Interviewer: Which surface of the target does the binder cover?

Designer: The target is a fungal DUF952 domain-containing protein. The helical, 66-residue minibinder covers a patch of helices and loops where aromatic and aliphatic side chains lie among polar ones. All structures and outcomes here are computed, with no binding measured.

Interviewer: The target sequence is: MAEPDPLKPTYVYKLTPSTTPPPSPLPSILPVSPLDRSSGFIHLSTSLQVLNTLKFFFPSDPKVFVLRIPYSGDVEKNIRWEDPKAEVCGPRGGEGMFPHLYNGLKLGEDEVDSVRVLERDLDKEDGWEEALKNAEGWLVY

The starting binder, our first lead, is: QELSLREQIFLAYQQLESDRARGRTPDAKELRKFYFGLSPEDRATVIRTMRSMGPYDREVARKYLQ

Predicted structure:
């Protein structure tokens, strides 16, 4: 019997600013960010990496949309676990390794199973920590 | 295509996190060049964010960005 891999996530996540809210219903292909376009892959996060992304990418945003993406099928097959510059491949779920999706920059209704808004109090230094605690049942590893 | 400032800051921080996780010393020259190229307001935001993250981030700010 194969042992379950505790480092294999159930989901990976894409965070997007509230100034460009994802359409509802989702299109087959969402607009591509400048970062993803210049990288040649879609930058994703595990649930454990979301806080750092919020604090450094969205330090002044009052809310952020999060796209939840099952880590299975074609998504799983096309994810490389890499350092930020994509110079080193590391172990799946390894510290300092990030899930990068090499599928031709396609992200939309076929990849995303759920969308959630995270809202924080801009007056609280730990506002993102509080927002994540409120989402802990949805934001599963 | 040119990266926005927010994207540049994010990538710099991801590199720090990766360096820490892999037991690597930060590239002080590259980090300082990036940081001191920022406006005073953006530098203050970076430092405030790093201070909210924890002891490692505070030590990096103290050692390399002061």

What does the first step, S52A, do?

Designer: Binder S52, in helix 3, hydrogen-bonds to target K55 through both side chain and backbone. The mutant ranks worse. Alanine holds no steady contact, and binder M53 also loses K55, so the hydroxyl probably helps secure this edge.

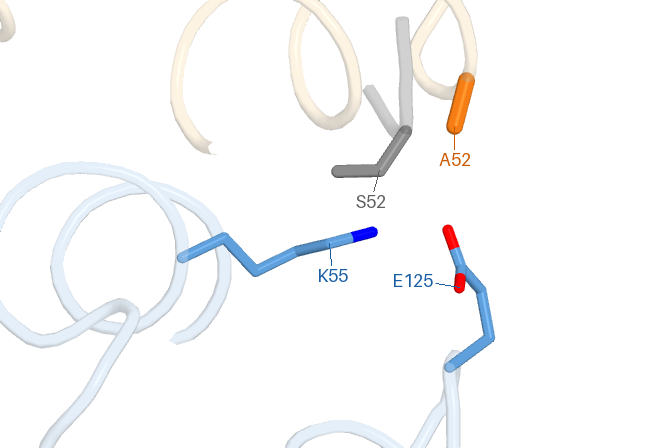
Binder mutation S52A near target K55 and E125, with the old side chain gray, the new one orange and target residues blue. These views use one predicted model apiece and draw its polar contacts as dashes; only those that persist from model to model count as bonds in the text.

Interviewer: And E17M, in helix 1?

Designer: Binder E17 hydrogen-bonds to target N52. Methionine makes a far poorer predicted binder, with no reliable placement on the target. Losing a polar partner for that amide may be the cause.

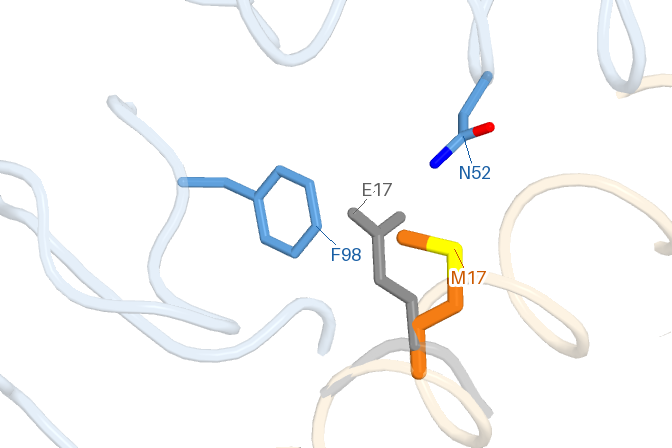
E17M with target N52 and F98.

Interviewer: What about L11H?

Designer: Binder L11 rests against target L35. This mutant is predicted to bind far more weakly, and its position is uncertain. Histidine is plausibly too polar a neighbor for leucine.

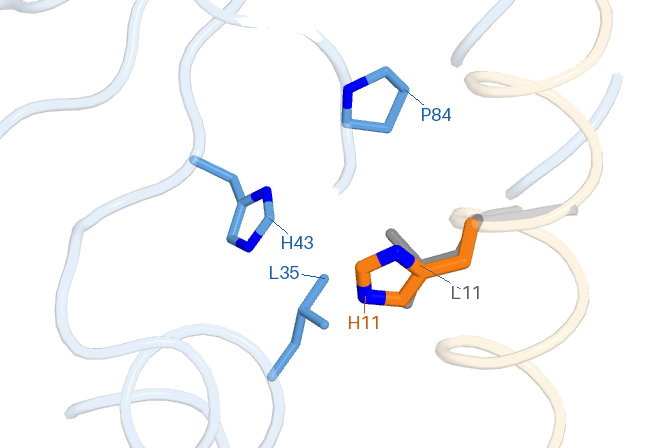
L11H with target L35, H43 and P84.

Interviewer: How does A21P fare?

Designer: Binder A21 touches target E95. The mutation ranks far worse, leaving no trustworthy pose. Proline lacks the backbone NH that helices use for hydrogen bonding, so it may distort helix 1.

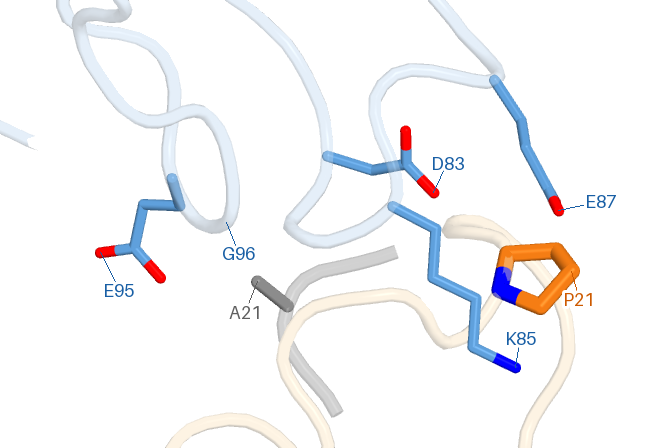
A21P laid onto the earlier design's pose, with target D83, K85, E87, E95 and G96.

Interviewer: What happens with E7M?

Designer: Binder E7 lies against target P34, L35 and F57 and hydrogen-bonds to the L35 backbone. The change is predicted to destabilize the complex. Methionine keeps all three neighbors but loses the hydrogen bond, which likely explains the cost.

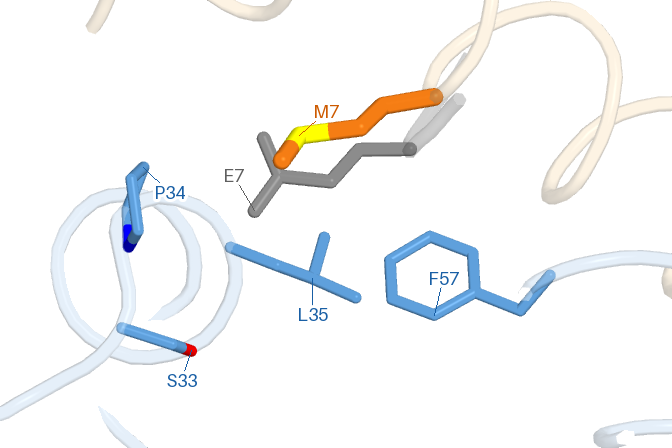
E7M with target S33, P34, L35 and F57.

Interviewer: And R22V?

Designer: Binder R22 only grazes target D83, V88 and M97. The mutant ranks worse. Valine makes no lasting contact, but so little is lost that the reason is unclear. Its weaker helix preference might contribute.

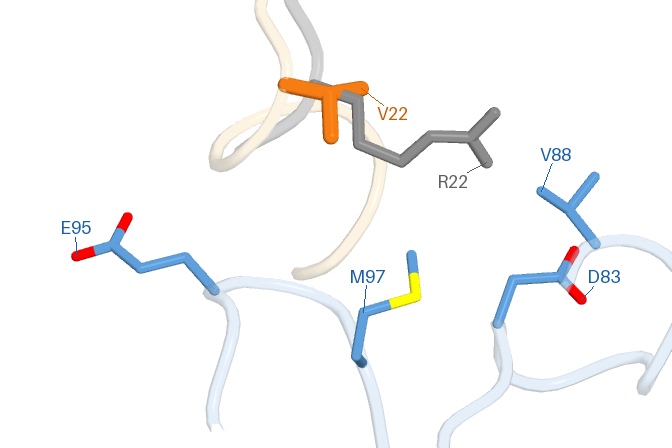
R22V with target D83, V88, E95 and M97.

Interviewer: What does F10L do?

Designer: Binder F10 sits against target L35, T53 and F57. Leucine gives a better predicted binder, which becomes the current lead. It keeps T53 and F57 while giving up L35, so a smaller hydrophobic side chain may simply fit more comfortably.

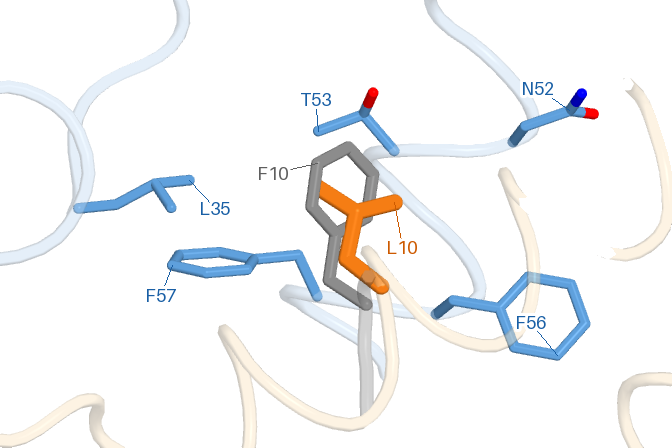
F10L with target L35, N52, T53, F56 and F57.

Interviewer: From that lead, what about R6A?

Designer: Binder R6 leans on target F57 and forms a salt bridge with target D61. The mutant is predicted to bind far more weakly. Alanine touches target P17 and F57, but the pose shifts: binder E7 loses its hydrogen bond, and both E7 and L10 leave target F57. Despite new contacts elsewhere, arginine's charge and reach seem necessary to hold this end in place.

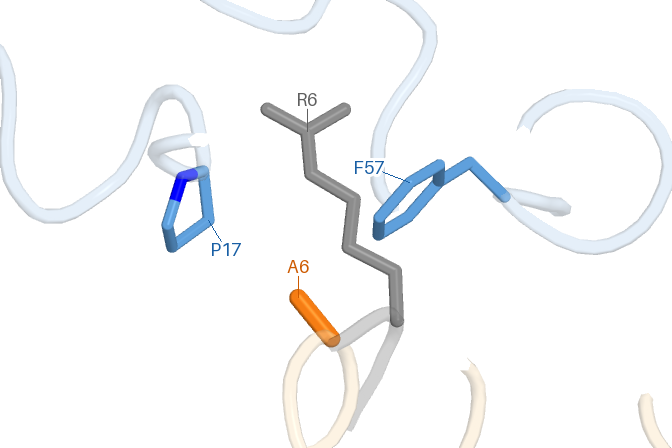
R6A with target P17 and F57, the old binder laid onto the new pose.

Interviewer: And D57F, in the binder's helix 4?

Designer: Binder D57 has no consistent target contact. The mutation is predicted to stabilize the complex and joins the current lead. The new ring meets target F56, probably helping to bury that aromatic side chain. Binder Y13 also gains a hydrogen bond to target N52, and binder Q15 reaches target P84.

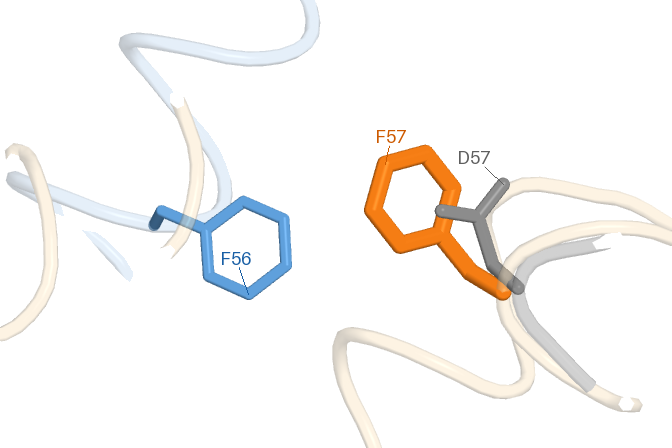
Binder D57F with target F56.

Interviewer: How about I9L?

Designer: In the current lead, binder I9 contacts target F56. Leucine makes a poorer predicted binder. It only brushes F56, and binder Y13 loses its hydrogen bond to target N52. The different branching apparently fits these surroundings less well.

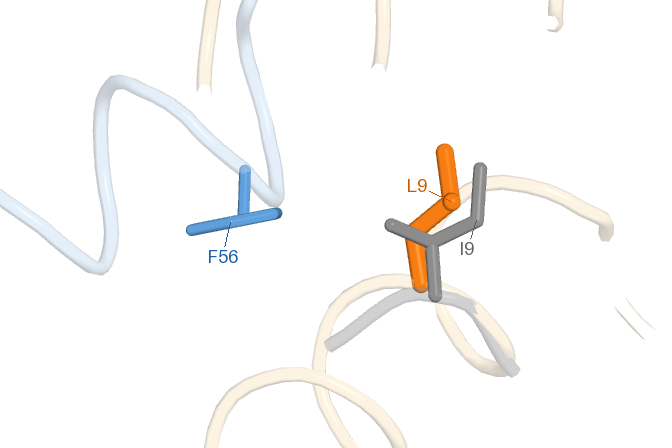
I9L with target F56.

Interviewer: What if I9L comes with T49V and M53G?

Designer: Binder I9 touches target F56, T49 touches K55 and F56, and M53 touches N52 and F56. The combination ranks better and becomes the current lead. Binder L9 and V49 each meet target F56 and P59, while G53 scarcely reaches the target. Binder L3 and L11 lose target L35, and L10 loses T53.

Removing methionine's bulk and threonine's hydroxyl may allow closer hydrophobic packing around F56 and P59. No single mutation can take the credit, but since I9L alone ranks worse, its neighbors evidently matter.

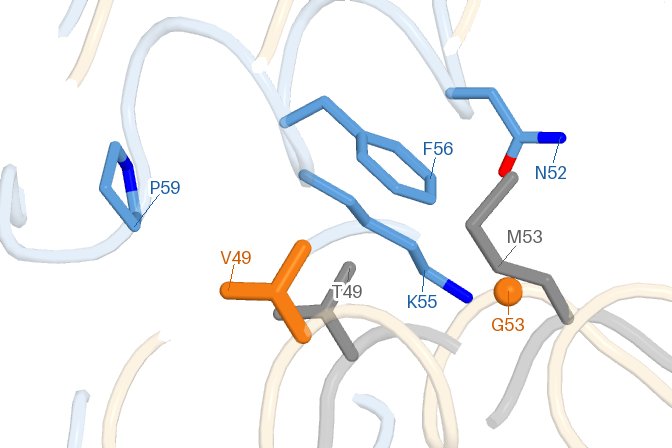
T49V and M53G with target N52, K55, F56 and P59.

Interviewer: What does M50L do?

Designer: Binder M50 also lies against target F56. The ranking is essentially unchanged, so the current lead keeps methionine. Leucine preserves the contact, and binder Y13 and E17 pick up target F98. Either hydrophobic side chain seems adequate.

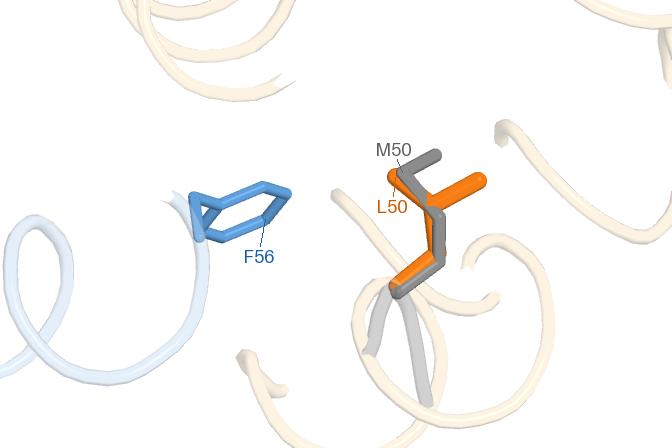
M50L with target F56.

Interviewer: And Q14H?

Designer: Binder Q14 contacts target P84 and F98. The mutant is predicted to bind more weakly. Histidine keeps both partners, and binder L11 and E17 even gain contacts, so the contacts don't explain the decline.

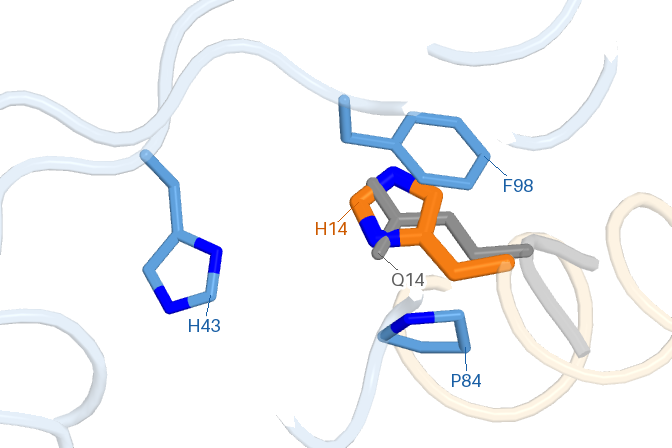
Q14H with target H43, P84 and F98.

Interviewer: What about Q14E, R22M and M50R together?

Designer: Binder Q14 meets target P84 and F98, R22 skims V88, and M50 meets F56. This is a far poorer predicted binder, with no dependable pose. Placing charges against nonpolar surfaces at positions 14 and 50 could be costly, though the three effects cannot be separated.

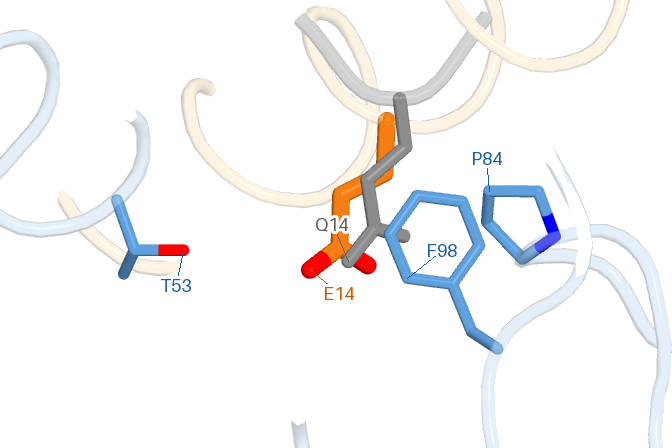
Q14E with target T53, P84 and F98.

Interviewer: How does L11F fare?

Designer: By now binder L11 has no steady hold on the target. With phenylalanine the design is predicted to bind more tightly and becomes the current lead. The ring restores contact with target L35. Given the earlier histidine result, nonpolar bulk seems to matter more than merely having a ring.

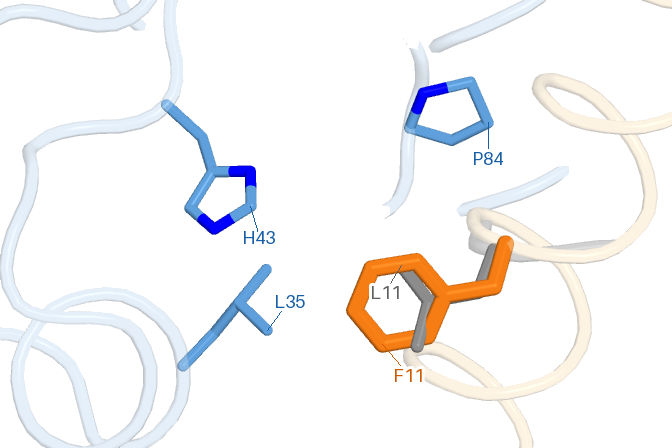
L11F with target L35, H43 and P84.

Interviewer: And S18H?

Designer: Binder S18 lightly touches target D83, P84 and G96. Predicted binding stays about the same, and serine is retained. Histidine rests on D83 and P84 and hydrogen-bonds to the G96 backbone. The cost of shedding water may offset those gains.

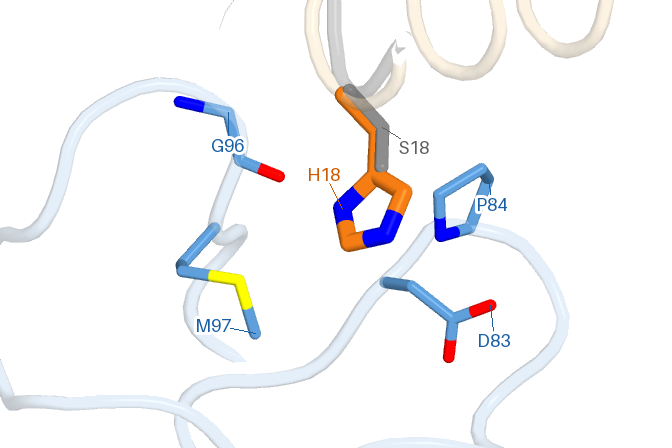
S18H with target D83, P84, G96 and M97.

Interviewer: Which design is best overall?

Designer: The one carrying I9L, F10L, L11F, T49V, M53G and D57F. It ranks far better than the start, and its interface is confidently predicted.

Its sequence is: QELSLREQLLFAYQQLESDRARGRTPDAKELRKFYFGLSPEDRATVIRVMRSGGPYFREVARKYLQ

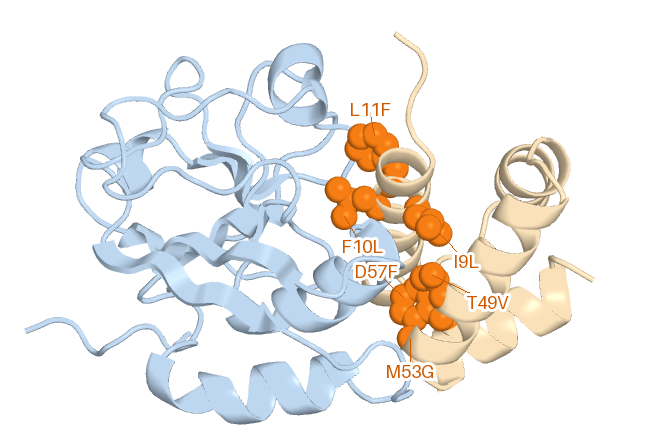
The final complex, with the target pale blue, the binder pale orange and side chains that differ from the start as orange spheres.

Interviewer: What does this target want from a binder?

Designer: The predictions favor surrounding target F56 and neighboring P59 with hydrophobic side chains. Binder L9, Y13, V49, M50 and F57 all meet F56, though L9 and V49 are supported only together with G53. Nearby, they favor leucine at binder position 10 against target F57, and phenylalanine at 11 against target L35.

Around that core, they favor binder R6 pairing with target D61, S52 bonding to target K55, and Q14 against target P84 and F98. Binder E7, E17 and R22 are also worth keeping, although the early hydrogen bonds of E7 and E17 are not evident in the final model.

They disfavor replacing those polar residues with nonpolar ones, histidine at 11 or 14, proline at 21, and possibly new charges against the hydrophobic patch. Extra contacts alone do not guarantee better predicted binding.